The target is 3-hydroxyanthranilate 3,4-dioxygenase, an iron-dependent enzyme of tryptophan breakdown.

Target sequence: MLPAPLNLQAWIEEHRHLLKPPVGNKCIYDGDFIVMVVGGPNARTDFHWDEGPEWFYQLEGEMVLRVQEHPHGGPGAVRDIPIRAGEIFLLPPRVPHSPQRLPGSVGLVVERRRQAHEDDGLLWYCERCNHKLYEEFFHLRDIEQDFPPVFDRFYGSEERRTCKHCGHLNPRPARYDPQPDSLADIT

The site combines a helical stretch from Ile143 to Tyr155, loops around Pro21 and Arg44, and a C-terminal segment that includes Arg175 and Tyr176. The binder is a 124-residue nanobody with three binding loops, CDR1 to CDR3.

Starting binder: EVQLVESGGGLVQPGGSLRLSCAASGFTLSSIPWIGWVRRAPGKGEELVARIHPKGGITSYADSVKGRFTISADISKNTAYLQMNSLRVEDTAVYYCAKMSFSYFSGEPTIDYWGQGTLVTVSS

Structure prediction before any mutation:
Amino acid sequence: MLPAPLNLQAWIEEHRHLLKPPVGNKCIYDGDFIVMVVGGPNARTDFHWDEGPEWFYQLEGEMVLRVQEHPHGGPGAVRDIPIRAGEIFLLPPRVPHSPQRLPGSVGLVVERRRQAHEDDGLLWYCERCNHKLYEEFFHLRDIEQDFPPVFDRFYGSEERRTCKHCGHLNPRPARYDPQPDSLADIT
Amino acid sequence: EVQLVESGGGLVQPGGSLRLSCAASGFTLSSIPWIGWVRRAPGKGEELVARIHPKGGITSYADSVKGRFTISADISKNTAYLQMNSLRVEDTAVYYCAKMSFSYFSGEPTIDYWGQGTLVTVSS
């Protein structure tokens, strides 16, 4: 029995509270095609690499897709690709990319299912000179299990965050530096 | 239903040791990216003291406790632990066990659920 067509606009209105932090995206189809609705804003600076293409369709607001045109990095390797409401973009396989999504934005991302031999990659580049800081490739089974150890290995190492080319110590997210938070009581 | 039950708090003299336990139910430790300990001292905000990726064993500590505290997880007992050694008066706080998830937006840990807390008092 075939499912009924999904009214995407109605779905977005119903789930809009999930399309912003702390929840960022929602997978609406998960088969040979993976279809995700993705909101903003985001604060990630890592680059993602996968062996399949990624299709972007911006439904509301804007995003900027930052890509590394030279996988080893360096000056002039970064390109910022704005994707505005109503626009589509097909990212070729194996291009390191980092989506920068604005508050209130809503996009559609389509990927194909990963094959058993395929890997995903996470990469970081120096914010000052764009030379590669660290990369790790792995077979992605579950983002919630597979991403965190990689993030911890990078952000937990001052050596890895220090650019070997320019010496800059690249920052990590505030919550990776467990600092006292002087906010009100948690009651 | 998710539950985190802390135990092991109490009164101890400076230089002493305590071991906190966090018994989890409603989920398995192997299914989450992190479990950790947050403390709240009088007049201070919340401080993430330590966290562990239970399946992979990778740990992270606040600078204030490095070398003194050790976090661990026993997946078979669905329980996390915080061994606190060389305790100082400044360690006096309510310690909360925290179930944490991966934030797709920031890559930072997000706390989904807190336990009830256990009081640790360090005084002579």
């Amino acid at each position: 029995m075939l499912p009924a067509p999904l009214n995407l606009q109605a779905w977005i209105e119903e789930h809009r509270h999930l399309l912003k932090p702390p929840v960022g995206n929602k997978c609406i189809y998960d088969g040979d095609f993976i279809v995700m609705v993705v909101g903003g804003p985001n604060a990630r600076t890592d680059f993602h690499w996968d062996e399949g293409p990624e299709w972007f369709y911006q439904l509301e607001g804007e995003m900027v897709l930052r890509v590394q045109e030279h996988p080893h990095g360096g000056p002039g390797a970064v390109r910022d690709i704005p994707i505005r409401a109503g626009e589509i973009f097909l990212l070729p396989p194996r291009v390191p990319h980092s989506p920068q999504r604005l508050p209130g934005s809503v996009g559609l991302v389509v990927e194909r299912r990963r094959q058993a031999h395929e890997d995903d990659g996470l990469l970081w580049y120096c914010e000052r000179c764009n030379h590669k800081l660290y990369e790790e490739f792995f077979h992605l089974r579950d983002i919630e299990q597979d991403f965190p150890p990689v993030f911890d290995r990078f952000y937990g190492s001052e050596e890895r965050r220090t650019c070997k080319h320019c010496g800059h110590l690249n920052p990590r997210p505030a919550r990776y530096d467990p600092q006292p938070d002087s906010l009100a009581d948690i009651t | 239903e998710v539950q985190l039950v802390e135990s092991g708090g109490g009164l101890v003299q400076p230089g002493g040791s305590l071991r906190l336990s966090c018994a989890a139910s409603g989920f398995t430790l192997s299914s989450i990216p992190w479990i950790g300990w947050v403390r709240r001292a009088p007049g201070k905000g919340e401080e993430l003291v330590a966290r562990i990726h239970p399946k992979g064993g990778i740990t992270s500590y606040a600078d204030s406790v490095k070398g003194r505290f050790t976090i661990s997880a026993d997946i078979s007992k669905n329980t996390a632990y915080l061994q606190m050694n060389s305790l100082r008066v400044e360690d006096t706080a309510v310690y909360y066990c925290a179930k944490m998830s991966f934030s797709y937006f920031s890559g930072e840990p997000t706390i989904d659920y807190w336990g009830q807390g256990t009081l640790v008092t360090v005084s002579s």

Residues are numbered sequentially along each chain, not by an antibody scheme. All structures and binding outcomes here are computed predictions rather than measurements.

## Trial 1: R51P

For binding to the target, R51P is predicted to be very harmful. In the starting design, Arg51 of CDR2 forms a salt bridge with target Asp152 and rests against Tyr176. The variant has no reliable pose, but proline can supply neither arginine's charge nor its reach.

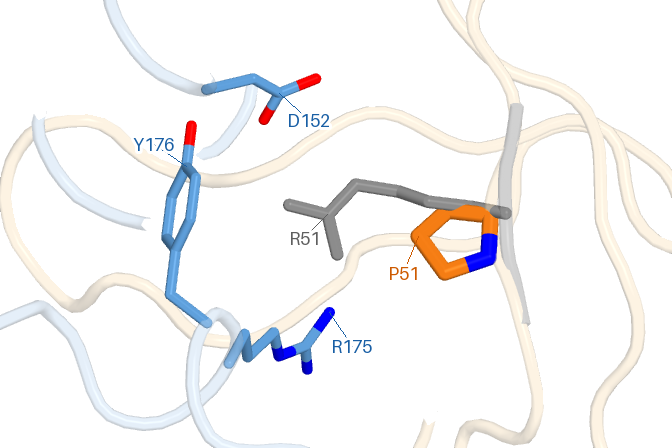
R51P is laid onto the earlier pose, with the old side chain gray, the new one orange, and target Asp152, Arg175 and Tyr176 blue. In every panel, a dashed line is a polar contact in that particular model; a bond that most other predictions lack is treated as absent in the text.

## Trial 2: P33L

P33L greatly weakens predicted binding. Pro33 of CDR1 sits against target Pro148, whereas the leucine variant cannot be placed with confidence. The compact proline ring may both fit this spot and hold the loop in shape.

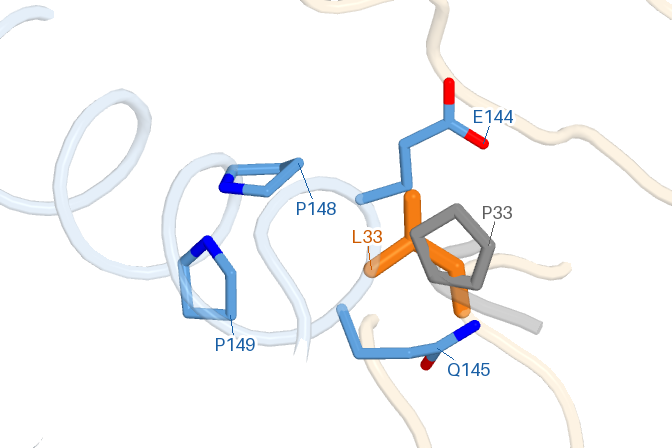
P33L is shown with target Glu144, Gln145, Pro148 and Pro149.

## Trial 3: P109F

When P109F enters the binder, predicted affinity falls. Pro109 of CDR3 lies against target Tyr176. With phenylalanine no dependable pose emerges, so a poor fit for the large ring is only a conjecture. The starting design remains the current lead.

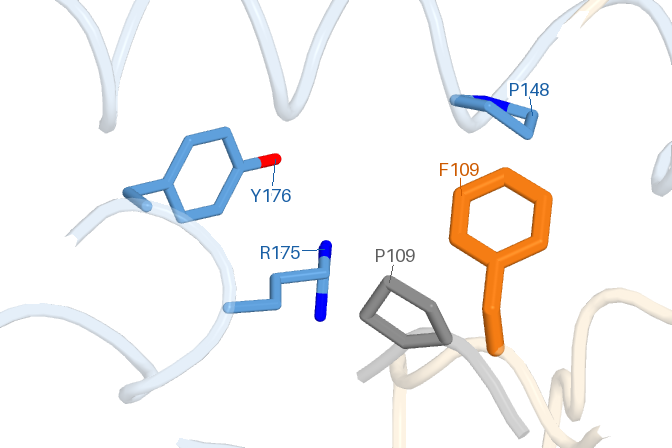
P109F is shown with target Pro148, Arg175 and Tyr176.

## Trial 4: P109I

Relative to the current lead, P109I is predicted to bind better. Isoleucine keeps the contact with target Tyr176 and adds Pro178. The pose shifts, bringing binder Ser103 against target Val23 and drawing binder Phe102 away from target Ile143 and Phe147. Since phenylalanine is also hydrophobic, shape probably matters here. The swap is carried forward.

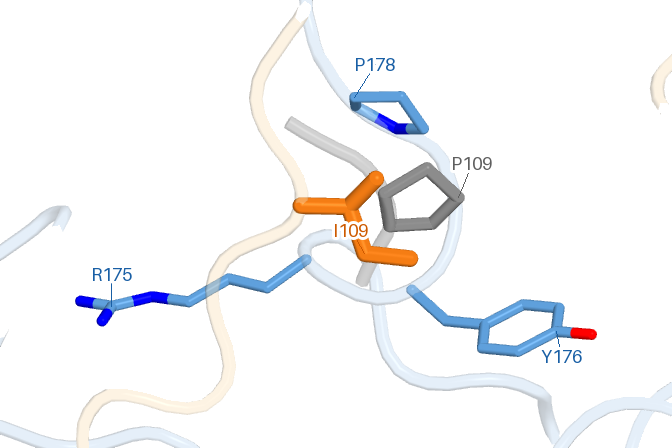
P109I is shown with target Arg175, Tyr176 and Pro178.

## Trial 5: R51D

According to the model, R51D likely diminishes binding severely. In the current lead, Arg51 makes salt bridges with target Asp152 and Asp177 and hydrogen bonds to Tyr176. The variant's pose is uncertain, but aspartate would bring negative charge toward these acids. Together with R51P, this suggests a need for a long, positive side chain.

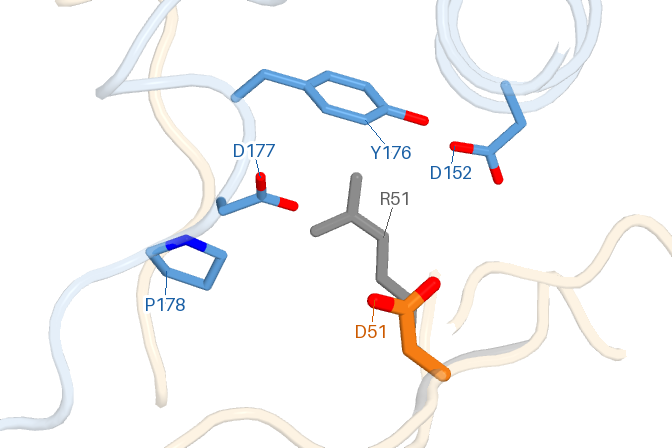
R51D is laid onto the earlier pose beside target Asp152, Tyr176, Asp177 and Pro178.

## Trial 6: S31T

For predicted binding, S31T is essentially inconsequential. Either residue at this CDR1 position hydrogen bonds to target Gln145 through its backbone, which may explain why an extra methyl group is tolerated. Binder Arg51 loses a hydrogen bond to target Tyr176 without evident cost. Serine stays.

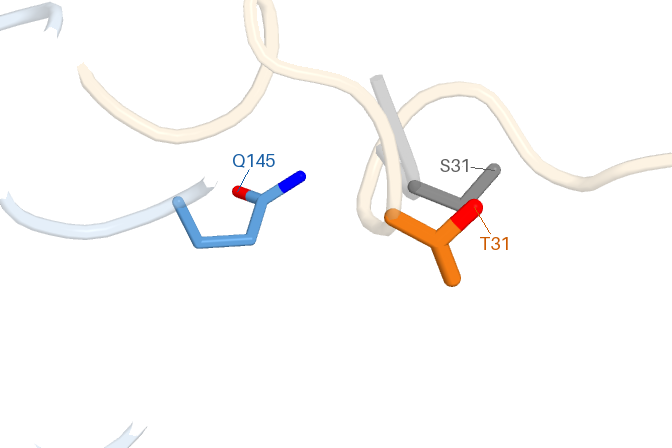
S31T is shown with target Gln145.

## Trial 7: G107I

G107I strengthens modelled binding. Gly107 of CDR3 only grazes target Arg44 and Arg175, while isoleucine nestles among Arg44, Phe151, Pro173 and Tyr176. It appears to fill a largely nonpolar hollow that glycine leaves empty. Binder Phe105 also gains contact with target Pro21 and Gly24, although binder Arg51 gives up its hydrogen bonds to target Tyr176. G107I joins P109I in the current lead.

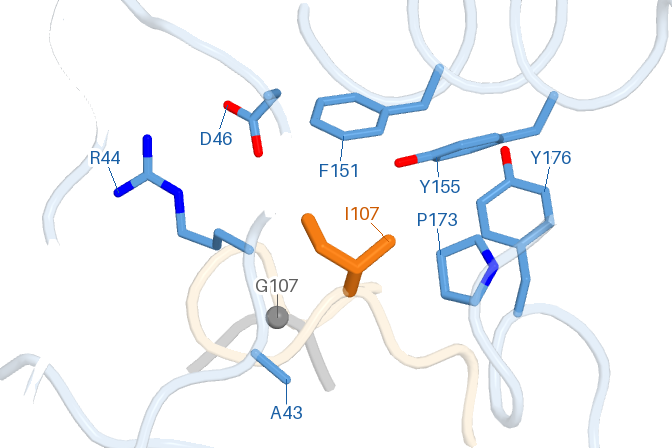
G107I is shown with target Arg44, Phe151, Pro173 and Tyr176.

## Trial 8: H53K

With H53K in the binder, predicted affinity falls sharply. His53 of CDR2 rests against target Gln145 and Pro149; lysine instead forms a salt bridge with Asp152. The pose moves, binder Pro33 and Trp34 leave target Pro148, and Trp34 loses its hydrogen bond to target Asp152. The new charge pair seems a poor trade for the contacts lost around it.

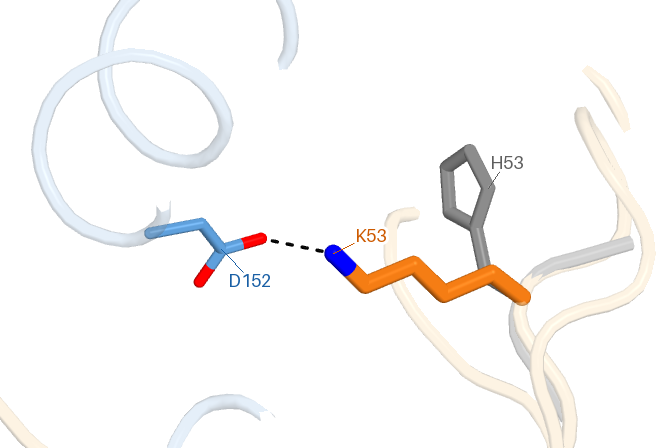
H53K is shown with target Asp152, the old binder laid onto the new pose.

## Trial 9: S31F

Compared with the current lead, S31F is expected to bind worse. The backbone hydrogen bond to target Gln145 survives, but neighboring binder Ser30 loses its own, and contacts rearrange as far away as binder Tyr104. Given that threonine is tolerated, the bulkier ring may unsettle CDR1.

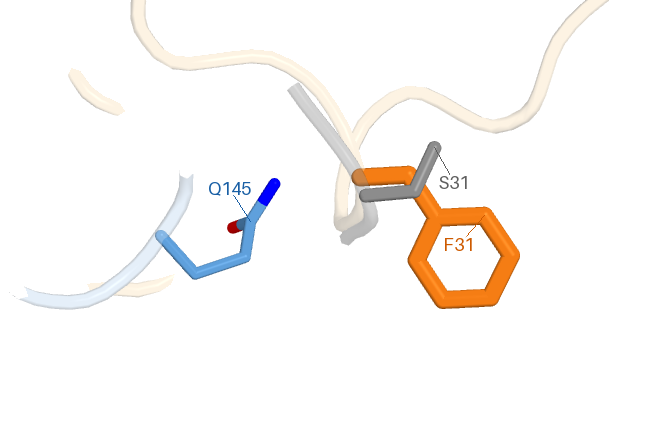
S31F is shown with target Gln145.

## Trial 10: Y104E

The model indicates that Y104E likely diminishes binding. Tyr104 of CDR3 hydrogen bonds to target Arg44 and Asp46 and lies against Phe147 and Phe151. Glutamate finds no lasting contact, and the pose shifts. This mixed patch appears to suit an aromatic ring with a polar tip, whereas a carboxylate may be repelled by Asp46.

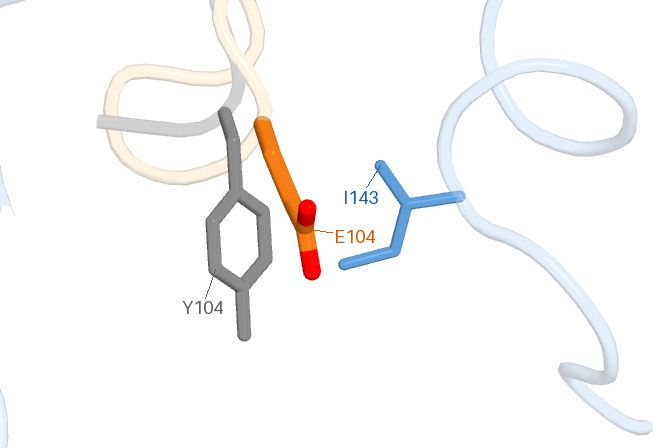
Y104E is shown with target Ile143, the old binder laid onto the new pose.

## Trial 11: G56A

For binding to the target, G56A is predicted to be beneficial. Gly56 of CDR2 has no persistent partner, but alanine reaches target Pro149. Elsewhere, binder Leu48 meets target Asp177 and binder His53 leaves target Gln145. The methyl group plausibly helps by covering part of the proline ring, and it may also stiffen the loop. The current lead now carries G56A/G107I/P109I.

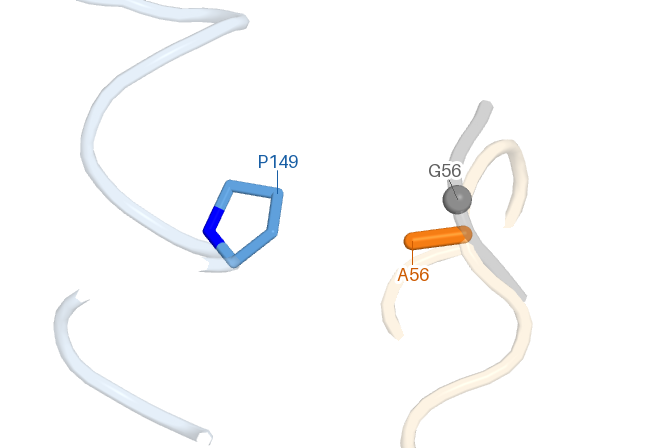
G56A is shown with target Pro149.

## Trial 12: F105L

F105L leaves predicted binding about unchanged. Phe105 of CDR3 lies between target loops, touching Pro21, Val23, Gly24 and the run from Val38 to Asn42. Leucine retains Pro21, Gly24 and Asn42, along with the backbone hydrogen bond to target Ala43. A smaller hydrophobic group apparently suffices, but the swap is not adopted.

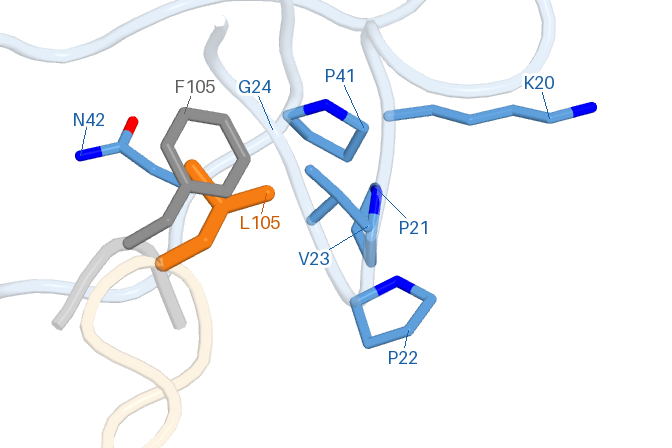
F105L is shown with target Pro21, Val23, Gly24, Pro41 and Asn42.

## Trial 13: I107M

When the binder takes I107M, computed affinity drops. Methionine keeps isoleucine's contacts with target Arg44, Phe151 and Pro173 but exchanges Tyr176 for Tyr155. A branched, less flexible side chain may fit this hollow better than a long, mobile one.

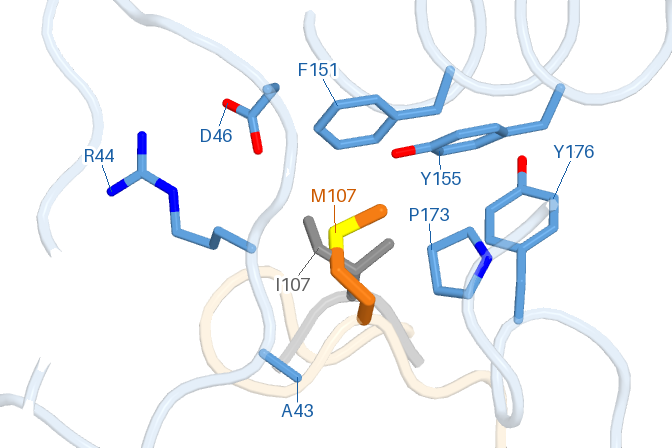
I107M is shown with target Arg44, Phe151, Tyr155, Pro173 and Tyr176.

## Trial 14: S106T

Relative to the current lead, S106T is predicted to bind about the same. Ser106 of CDR3 only brushes target Pro21, Pro22 and Ala43. Threonine settles against Pro21, while binder Phe105 loses target Val23, so small gains and losses may cancel. Serine is retained.

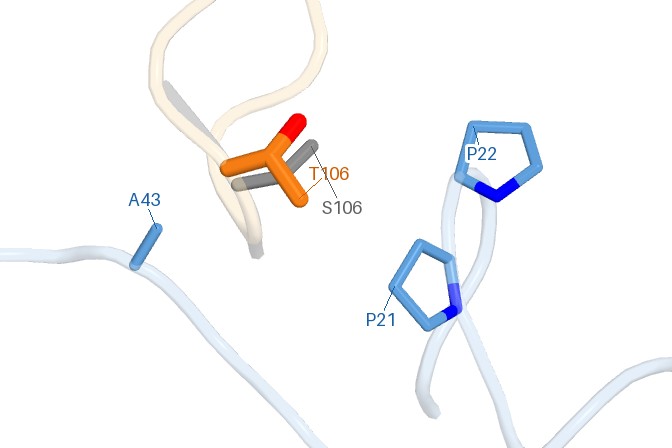
S106T is shown with target Pro21, Pro22 and Ala43.

## Trial 15: F102M

In the model, F102M likely reduces binding. Both side chains at this CDR3 position touch target Pro148 and Phe151, so the direct contacts do not explain the result. Farther off, binder Leu48 and Ile111 lose touch with target Asp177 and Leu183, respectively; the rigid ring may help to seat the binder.

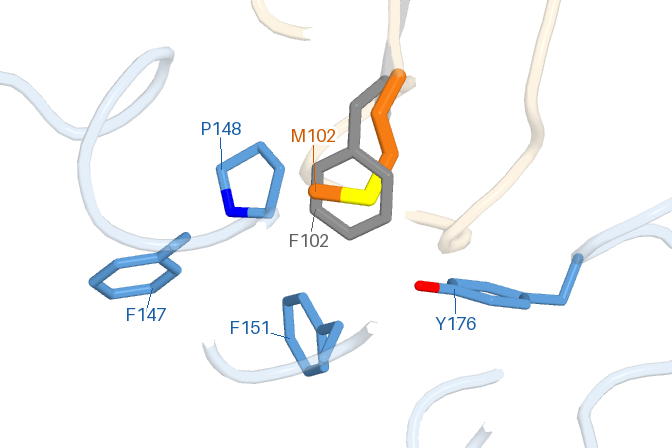
F102M is shown with target Phe147, Pro148, Phe151 and Tyr176.

## Trial 16: E108Y

For modelled binding, E108Y is harmful. Glu108 of CDR3 forms a salt bridge with target Arg175. Tyrosine replaces it with a hydrogen bond and also reaches target Pro22 and Gln179, while binder Phe105 loses its backbone bond to target Ala43. The wider contact apparently cannot repay these losses.

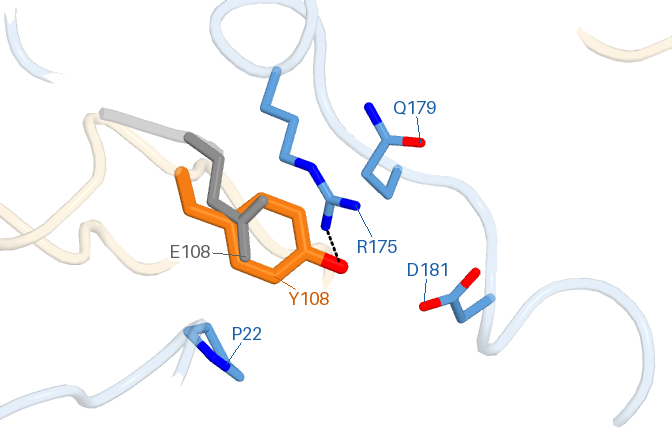
E108Y is shown with target Pro22, Arg175, Gln179 and Asp181.

## Trial 17: F105Y

F105Y weakens predicted binding. Tyrosine gains hydrogen bonds to the backbone of target Gly39 and Gly40, but lacks phenylalanine's contact with Pro21 and its backbone bond to Ala43. The tolerated leucine keeps both, which suggests that accommodating the hydroxyl pulls the residue from a better position.

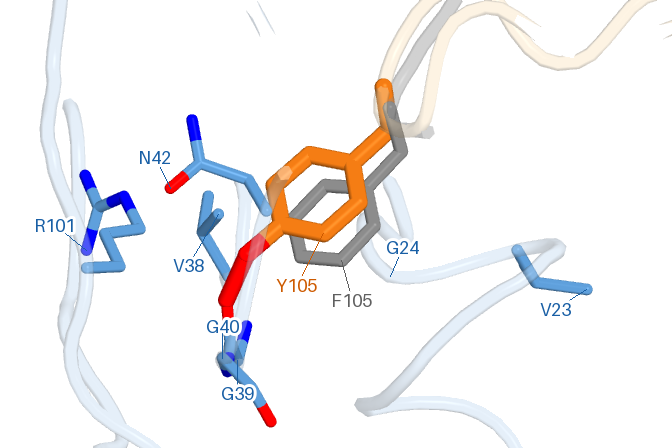
F105Y is shown with target Val23, Gly24, Gly39, Gly40 and Asn42.

## Trial 18: I107G

When I107G is put into the binder, expected affinity falls. Glycine makes a backbone hydrogen bond to target Arg175 but gives up the packing against Arg44, Phe151, Pro173 and Tyr176, and the pose shifts. This reversal of trial 7 supports the inference that the hollow is best filled.

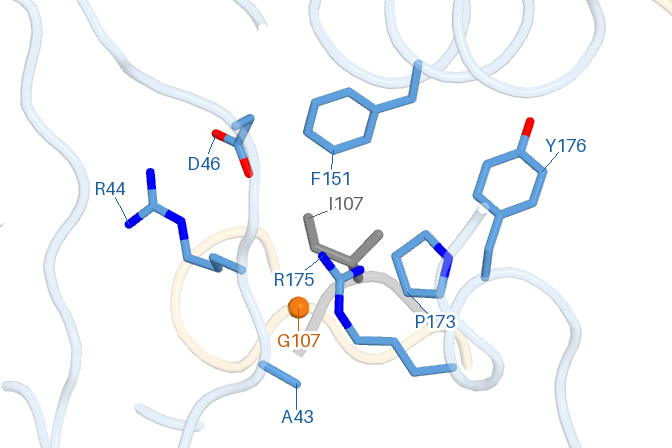
I107G is shown with target Arg44, Phe151, Pro173, Arg175 and Tyr176.

## What the target wants from a binder

The best design overall is G56A/G107I/P109I. It has a confidently modelled interface and is predicted to bind far better than the start.

Final binder: EVQLVESGGGLVQPGGSLRLSCAASGFTLSSIPWIGWVRRAPGKGEELVARIHPKAGITSYADSVKGRFTISADISKNTAYLQMNSLRVEDTAVYYCAKMSFSYFSIEITIDYWGQGTLVTVSS

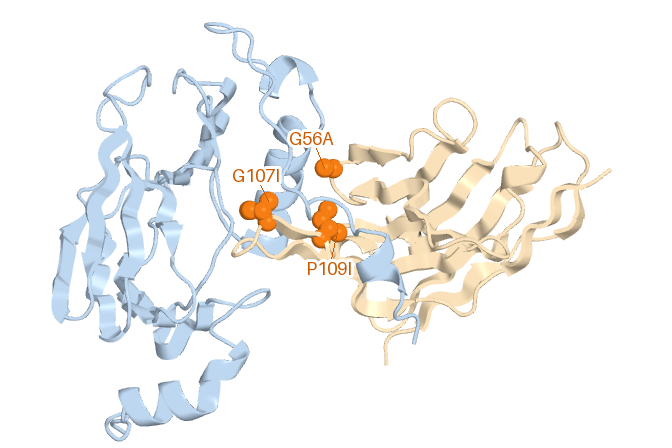
The final complex shows the target in pale blue, the binder in pale orange, and the side chains that differ from the start as orange spheres.

In the binder's CDR3, the predictions favor well-fitted hydrophobic side chains: isoleucine at 107 beside target Phe151 and Pro173, isoleucine at 109 against Tyr176 and Pro178, phenylalanine at 102 against Pro148 and Phe151, and phenylalanine or leucine at 105 between the target loops. Along the helical stretch, they favor binder Pro33 on target Pro148, with binder His53 and a small Ala56 on target Pro149. The preferred polar anchors are binder Arg51 for target Asp152 and Asp177, binder Glu108 for target Arg175, and binder Tyr104 for target Arg44 and Asp46.

Threonine is tolerated at binder positions 31 and 106. The predictions disfavor removing the polar anchors, placing phenylalanine at 31 or 109, leaving 107 without a side chain, and using flexible methionine at 102 or 107. They also disfavor new salt bridges or hydrogen bonds that come at the expense of existing packing, as with lysine at 53 and tyrosine at 105.